Client: A phenylalanine on one of the target's strands has several binder side chains gathered around it. The target is a bacterial cysteine-rich CPCC domain-containing protein: MNKKGCPICGFAEVEALDEFNCTTFEICECCGSESGLEYDQYSTQEHLEKIRREWAIENNFKWWGDKKSIPENWNPKKQMELAGIEIPQ

The starting design is a 76-residue minibinder: NEEEIFREFISLYPEELRRFGLSAKEFFRMLKEFGLFEKFIRFIHRAREKGLSEEERRNAFQMFIPYVRKAVAARQ

The predicted pose of the binder on its target:
């Protein structure tokens, strides 16, 4: 799992794991997922995909956090693509 | 109050602190002294909000304890 960026949605301003490969308990402003609470450094791709499907399909890519945190011209599918994350179908 | 929330949570997961060699009192002091108590209370609330099972909550708490220790070490 990548240490930089949210492993669920690809939002860049999340430190998912620190320099010691430990969970940070940071909450992603984009998808609302929390390092250490919902996933950790041992999470399988299957587990991450389950969380991702809930955000992407059930919640329709809804921005979870403060609207001020939304990047200009934000596009969730492009965000995921740039992060190398497969978009759930 | 938040101290009651803390004590109630710790009473459910006594072995997790023991594995790290910590008493509940020591953990409480660490959280308060280093400004992490509110973060721990939020962790408890979010575990309930997200519908985590007992096993999932136990696992998350096991991740939270070393996170606290490392945050403390970094601030010294």
């Amino acid at each position: 799992m990548n240490k930089k960026g949210c492993p669920i949605c690809g939002f860049a301003e999340v430190e998912a794991l620190d320099e010691f490969n430990c969970t940070t308990f940071e909450i992603c402003e984009c998808c609302g997922s929390e390092s250490g609470l919902e996933y950790d450094q041992y999470s399988t791709q299957e587990h991450l995909e389950k969380i991702r499907r809930e955000w992407a399909i059930e919640n329709n890519f809804k921005w979870w956090g403060d609207k001020k945190s939304i990047p200009e011209n934000w596009n969730p599918k492009k965000q995921m693509e740039l992060a190398g994350i497969e978009i759930p179908q | 109050n938040e101290e009651e929330i803390f004590r109630e949570f710790i009473s459910l997961y006594p072995e997790e602190l023991r594995r790290f060699g910590l008493s509940a009192k020591e953990f409480f002091r660490m959280l308060k002294e280093f400004g992490l108590f509110e973060k721990f209370i939020r962790f408890i609330h979010r575990a309930r909000e997200k519908g985590l099972s007992e096993e999932e909550r136990r696992n998350a708490f096991q991740m939270f304890i070393p996170y606290v220790r490392k945050a403390v070490a970094a601030r010294q």

How do the two meet?

Consultant: That phenylalanine is the target's F25. With the target's L37, it offers a hydrophobic surface to binder helices 4 and 5, bordered by the target's acidic E34, E38 and D40. Nothing here has been made or assayed: all structures and effects on binding are computed.

Client: What does K39V+K70E do to the binder?

Consultant: It is predicted to weaken binding greatly, and no reliable complex emerges. In the starting design, K39 on helix 4 hydrogen-bonds to the backbone of target F25, and K70 on helix 5 lies against target C22. Valine cannot make that bond, and glutamate brings negative charge toward an acidic target. Either could be responsible.

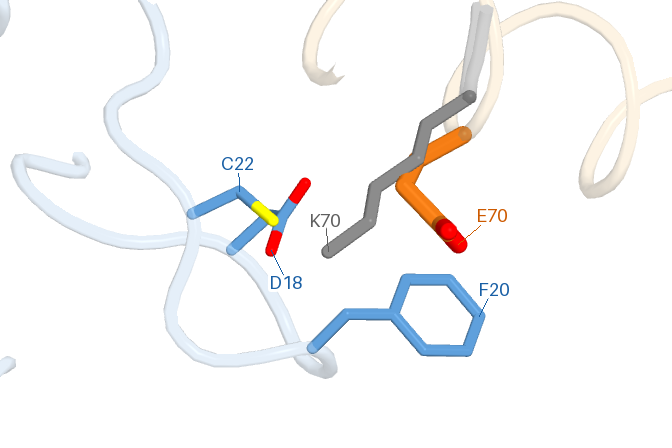
K70E near target D18, F20 and C22, with the old side chain gray, the new one orange and target residues blue. Dashes in these pictures mark polar contacts in a single prediction; the text counts only contacts that most of the models share.

Client: And R7A?

Consultant: This change is predicted to strengthen binding, so the variant becomes the working design. Position 7, on helix 1, has no consistent contact with the target as either residue. Binder R46 newly rests against target E34, but the contacts do not really explain the gain.

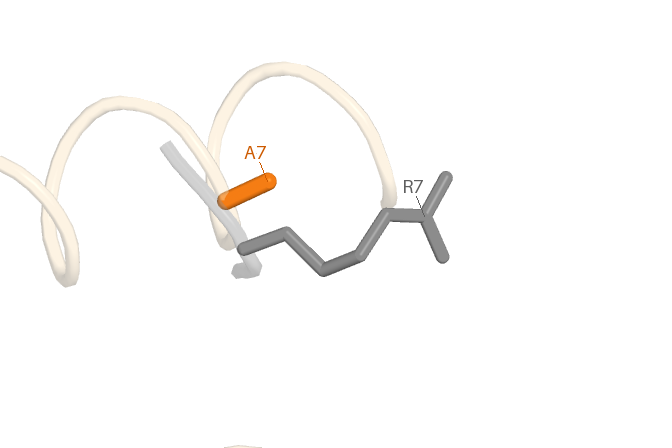
R7A, with no target residue close enough to be drawn.

Client: What about adding A47S+L52M+N59D?

Consultant: Predicted binding weakens sharply, with no dependable placement. In the working design, A47 on helix 4 grazes target L37, L52 in a loop leans on it, and N59 on helix 5 hydrogen-bonds to target D40. An aspartate facing D40 might be repelled, though the other changes could also contribute.

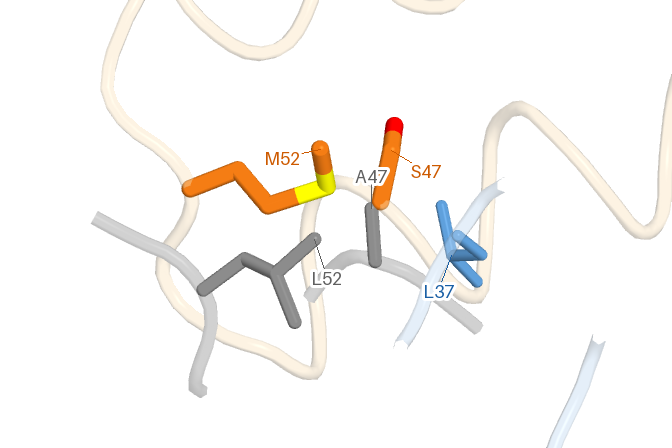
L52M and A47S beside target L37.

Client: How does R46H+M63L fare?

Consultant: It is predicted to weaken binding. R46, on helix 4, forms salt bridges with target E34 and E38. Histidine keeps its contact with target I27 and its bond to the target's G32 backbone, but offers only a hydrogen bond to E34 in place of those bridges. L63, on helix 5, stays against target F25 and adds G36 and D40, while binder N59 loses its bond to D40. Lost charge pairing is a plausible cause.

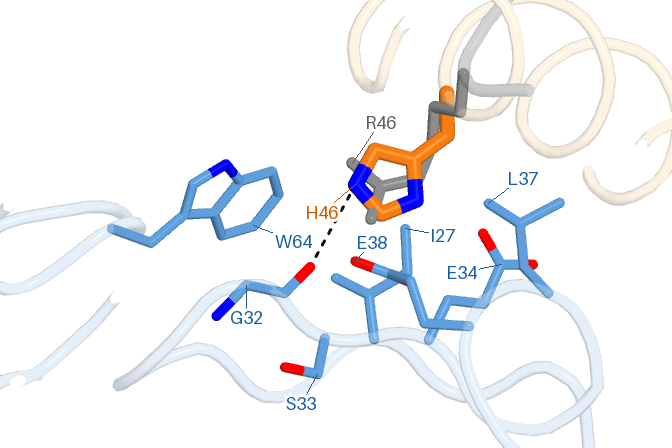
R46H among target I27, G32, E34, L37 and E38.

Client: What happens with F43M+K70I?

Consultant: Together they are predicted to strengthen binding, and both enter the working design. Methionine on helix 4 covers target F25 and L37, as phenylalanine did. I70 keeps the contact with target C22 and trades lysine's salt bridge to target D18 for contact with F20.

Binder K39 also shifts its hydrogen bond from the target's F25 backbone to that of T24. Binder R42 now bonds to the F25 backbone, and binder Y67 to the T24 backbone. Flexible methionine may let the helices settle closer, but neither change can take the credit alone.

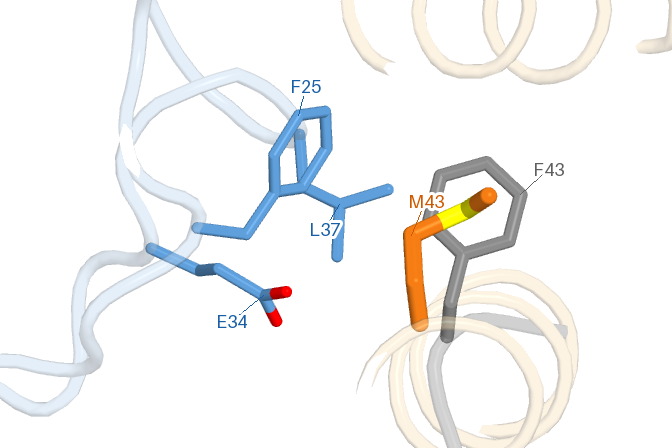
F43M beside target F25, E34 and L37.

Client: And R42I+K50R+F64L on that design?

Consultant: Binding is predicted to weaken substantially, and the model finds no convincing arrangement. Isoleucine on helix 4 cannot supply R42's bond to the target's F25 backbone. Further along, K50 pairs with target E38, which arginine could in principle also do. On helix 5, leucine replaces a ring that rests on target F25. The individual effects cannot be separated.

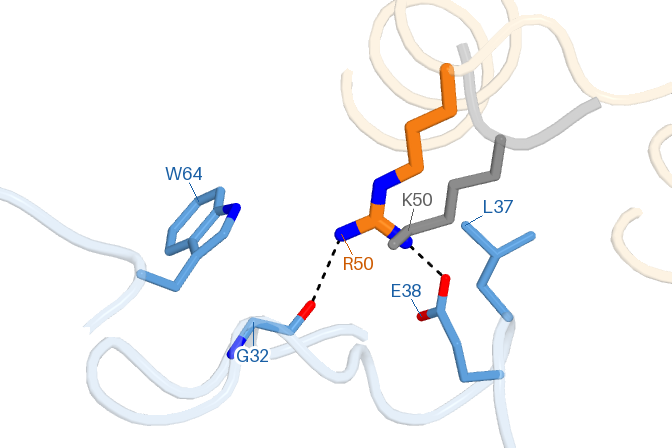
K50R near target G32, L37, E38 and W64.

Client: What about R42L+A60S?

Consultant: The pair is predicted to weaken binding greatly, and the binder docks differently. Position 42 leaves target F25 and I27 for W64 and G65. Position 60, on helix 5, leaves target L37 and hydrogen-bonds to E34. Removing a backbone bond while putting a hydroxyl against a hydrophobic surface may undermine the original fit.

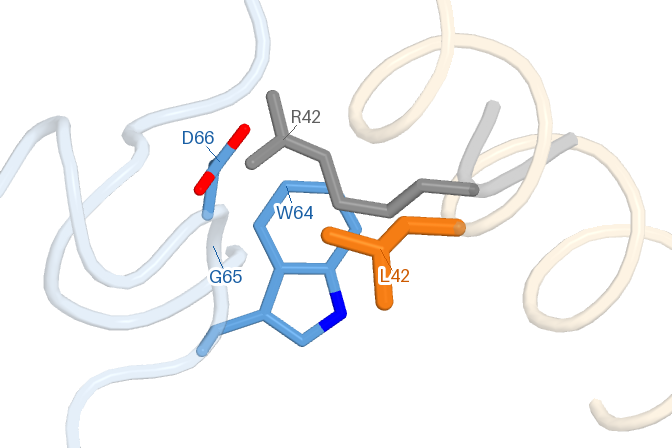
R42L near target W64, G65 and D66, with the old binder laid onto the new pose.

Client: What does K39T do alone?

Consultant: It is predicted to weaken binding. Lysine lies along target F25 and reaches the T24 backbone, whereas threonine only brushes F25. Binder Y67 loses its bond to T24 too. Threonine is probably too short for this job.

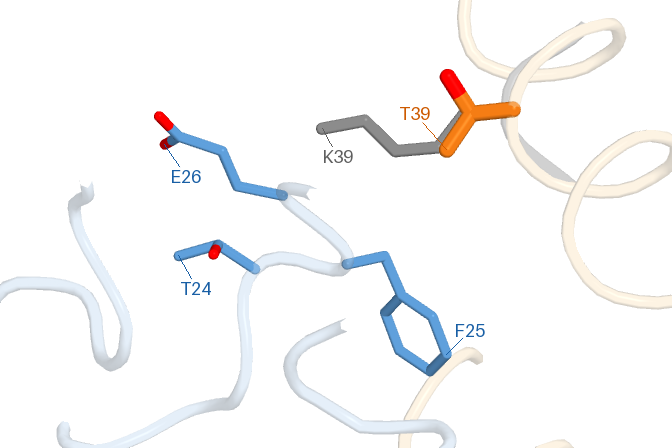
K39T beside target T24, F25 and E26.

Client: How about K50V+N59I+Y67H?

Consultant: Predicted binding weakens severely, leaving no trustworthy complex. Valine cannot pair with target E38, and isoleucine cannot hydrogen-bond to target D40. Histidine has less reach than Y67, which extends from helix 5 across target T24 and F25. Any of these losses might matter.

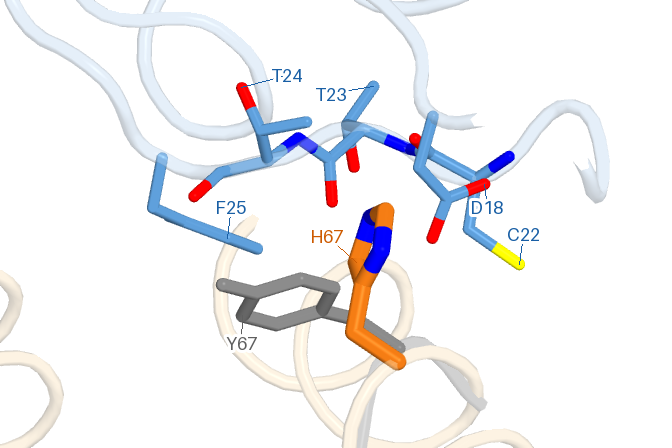
Y67H near target T23, T24 and F25, with the variant laid onto the earlier design's pose.

Client: And R46E+I70L?

Consultant: This variant is predicted to weaken binding drastically, and its placement is uncertain. Glutamate puts a negative charge where arginine pairs with target E34 and E38, so repulsion is a likely cause. Leucine in place of I70, beside target F20 and C22, looks milder but is not examined separately.

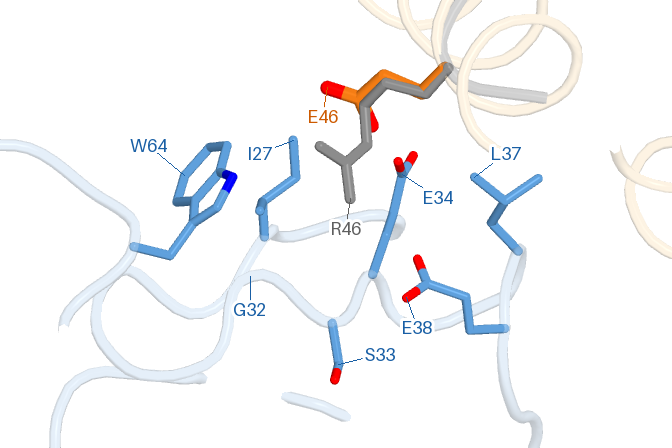
R46E near target I27, E34 and E38, with the variant laid onto the earlier design's pose.

Client: What comes of R42W+M63T?

Consultant: The prediction is much weaker binding, without a settled pose. Tryptophan puts a bulky ring where slender R42 reaches the target's F25 backbone. Threonine shortens the side chain that lies against target F25 and D40, and its branching suits a helix less well. Both are possible causes.

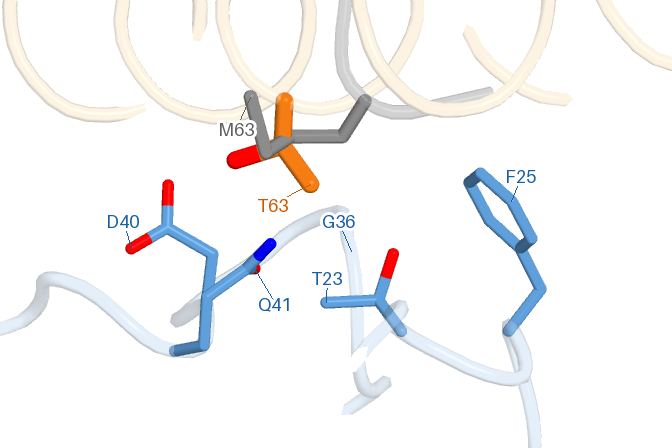
M63T near target F25, G36 and D40.

Client: What about R46L+A60Q?

Consultant: These changes are predicted to weaken binding heavily, and no credible docking results. Leucine can replace neither R46's salt bridges nor its bond to the target's G32 backbone. Glutamine may also crowd target L37, where alanine now sits.

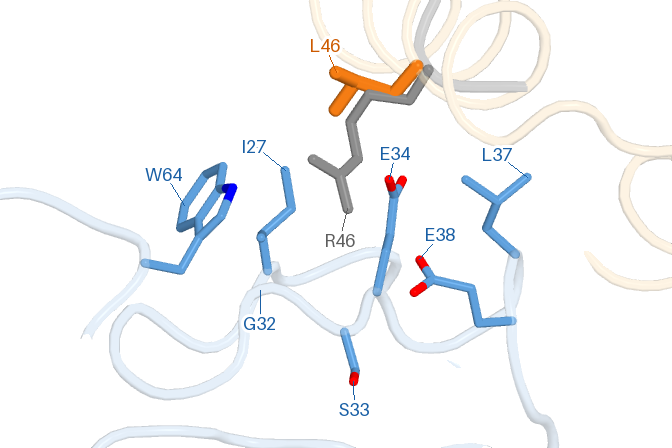
R46L near target G32, E34 and E38, with the variant laid onto the earlier design's pose.

Client: And K39L+M43I+F64Y?

Consultant: Binding is predicted to weaken greatly. All the new side chains still touch target F25, but L39 lacks the bond to the target's T24 backbone and I43 no longer reaches L37. Binder Y67 moves its bond from target T24 to T23, and binder I70 leaves target F20. A new salt bridge from binder R42 to target E34 does not compensate. Touching F25 seems insufficient without the surrounding contacts.

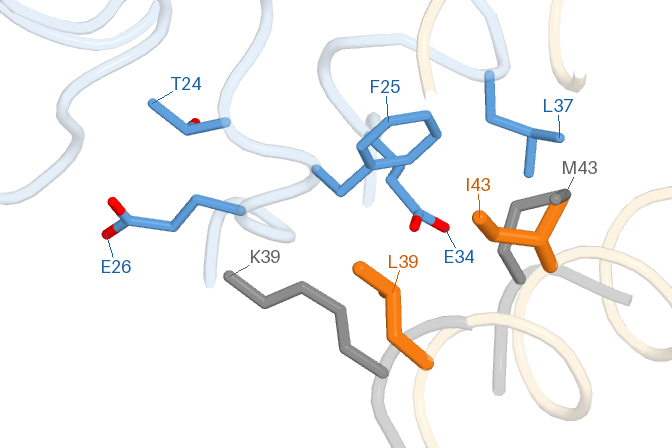
M43I and K39L near target T24, F25 and L37.

Client: How does M43Y do?

Consultant: On its own, it is predicted to weaken binding sharply. Tyrosine still meets target F25 and L37, though binder N59 loses its bond to target D40. The starting design has phenylalanine here, so a ring can fit. The hydroxyl may be the problem, but the contacts hardly explain so large a drop.

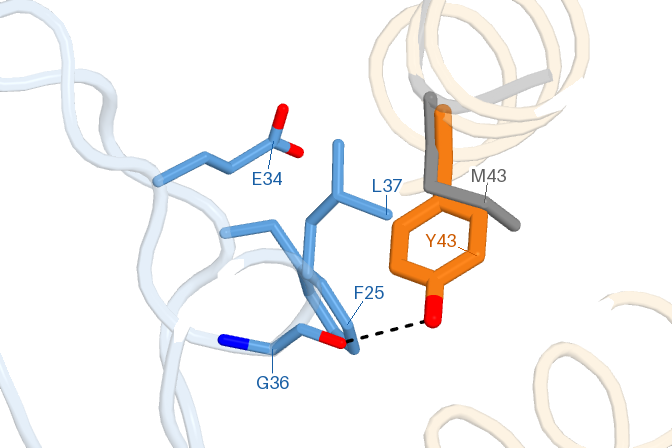
M43Y beside target F25, E34, G36 and L37.

Client: And K39S?

Consultant: A large weakening of binding is predicted. Serine makes no lasting contact with the target, giving up both T24 and F25. Binder R42 also loses its bond to the target's F25 backbone, and binder A74 leaves target F20. As with threonine, a short side chain seems unable to hold this edge.

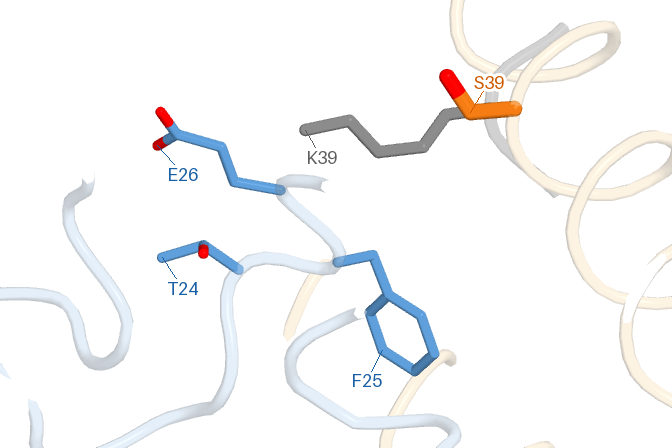
K39S near target T24, F25 and E26.

Client: What does A60Y do?

Consultant: It is predicted to weaken binding severely, with no reliable fit. Alanine's methyl group already meets target L37, so there is probably no room for a large ring.

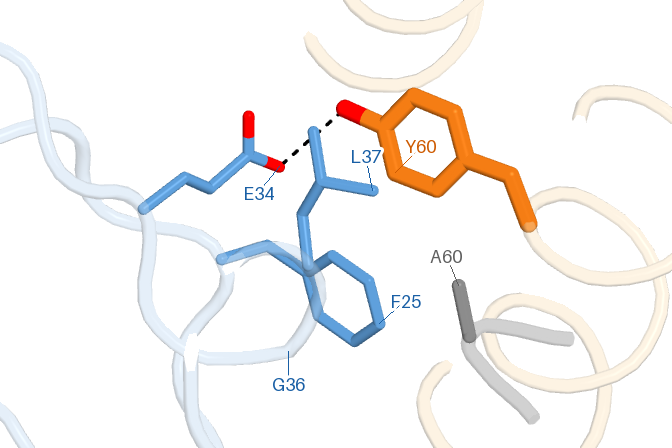
A60Y near target F25, G36 and L37.

Client: What about K39E+Y67N?

Consultant: Predicted binding is far weaker. E39 only skims target T24 and F25, and it cannot donate lysine's hydrogen bond. N67 bonds to the target's T23 backbone but gives up tyrosine's hold on T24 and F25. Both changes thin the cover around F25, which may explain the loss.

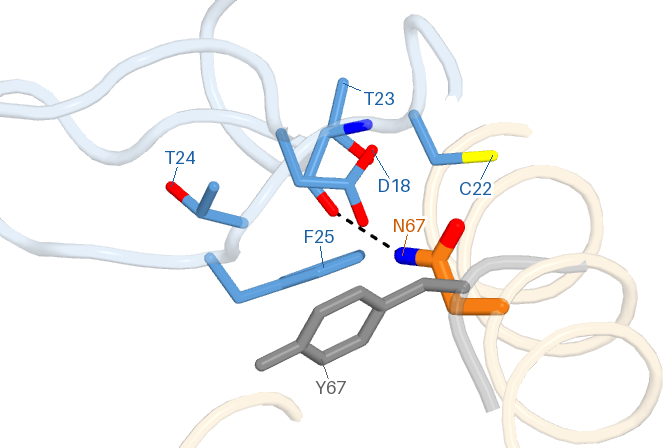
Y67N near target T23, T24 and F25.

Client: And A60G?

Consultant: It is predicted to weaken binding, though less than A60Y. Glycine makes only glancing contact with target F25, G36 and L37. Removing the methyl group probably leaves a gap against L37 and may loosen the helix.

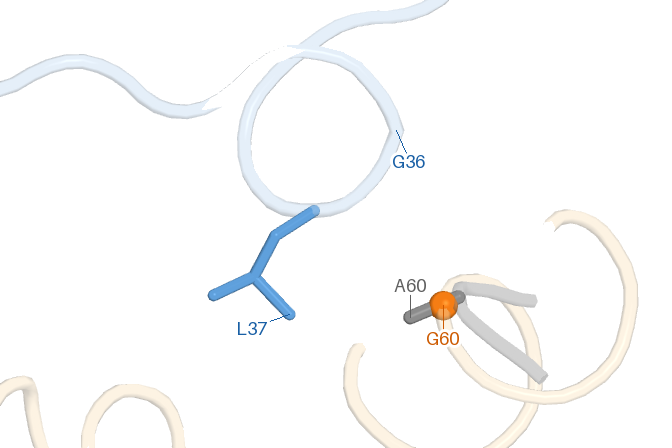
A60G beside target G36 and L37.

Client: What happens with N59R+M63N+I70N?

Consultant: The combination is predicted to strengthen binding, and it becomes the working design. R59 turns the hydrogen bond with target D40 into a salt bridge. N63 stays against target F25, adds contact with G36, and hydrogen-bonds to both the G36 backbone and D40. N70 keeps target F20 but lets go of C22, and binder A74 loses F20. Better polar pairing around D40 is a reasonable explanation, although no change is isolated.

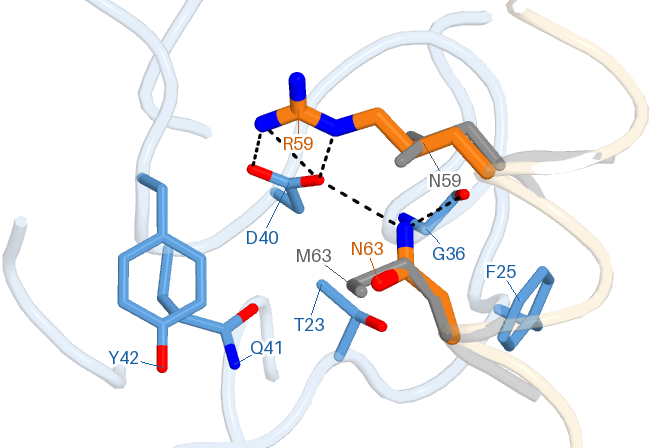
M63N and N59R near target F25, G36, D40 and Y42.

Client: Which design is best overall?

Consultant: That one, carrying R7A+F43M+N59R+M63N+I70N, where position 70 began as lysine. Its modelled interface is confident, and it is predicted to bind far more strongly than the start. Its sequence is: NEEEIFAEFISLYPEELRRFGLSAKEFFRMLKEFGLFEKFIRMIHRAREKGLSEEERRRAFQNFIPYVRNAVAARQ

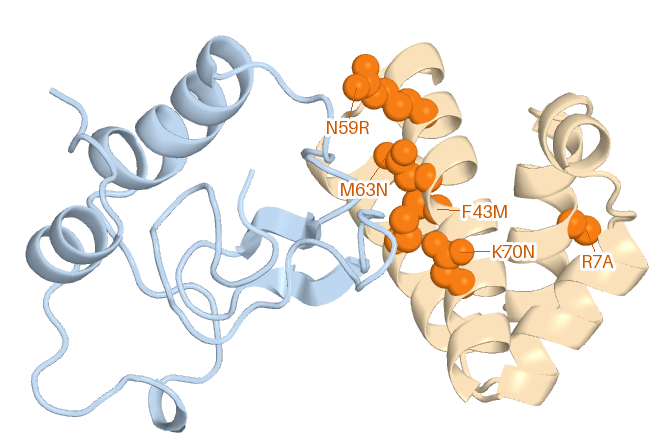
The whole final complex, with the target pale blue, the binder pale orange and side chains that differ from the start as orange spheres.

Client: So what does this target want from a binder?

Consultant: The predictions favor close hydrophobic cover of target F25 and L37, with methionine at binder position 43, leucine at 52, phenylalanine at 64 and a small alanine at 60. Around that core, they favor side chains that hydrogen-bond to the target's backbone: K39 and Y67 to T24, R42 to F25, R46 to G32 and N63 to G36. Positive side chains suit the acidic rim, with binder R46 facing target E34 and E38, K50 facing E38, and R59 facing D40. Position 70, beside target F20, appears to accept either isoleucine or asparagine.

Single changes argue against shortening binder K39, putting tyrosine at 43, or either enlarging A60 to tyrosine or trimming it to glycine. Combined changes suggest, less firmly, that a binder should keep R42, R46 and Y67 and avoid acidic side chains facing the target's acidic rim.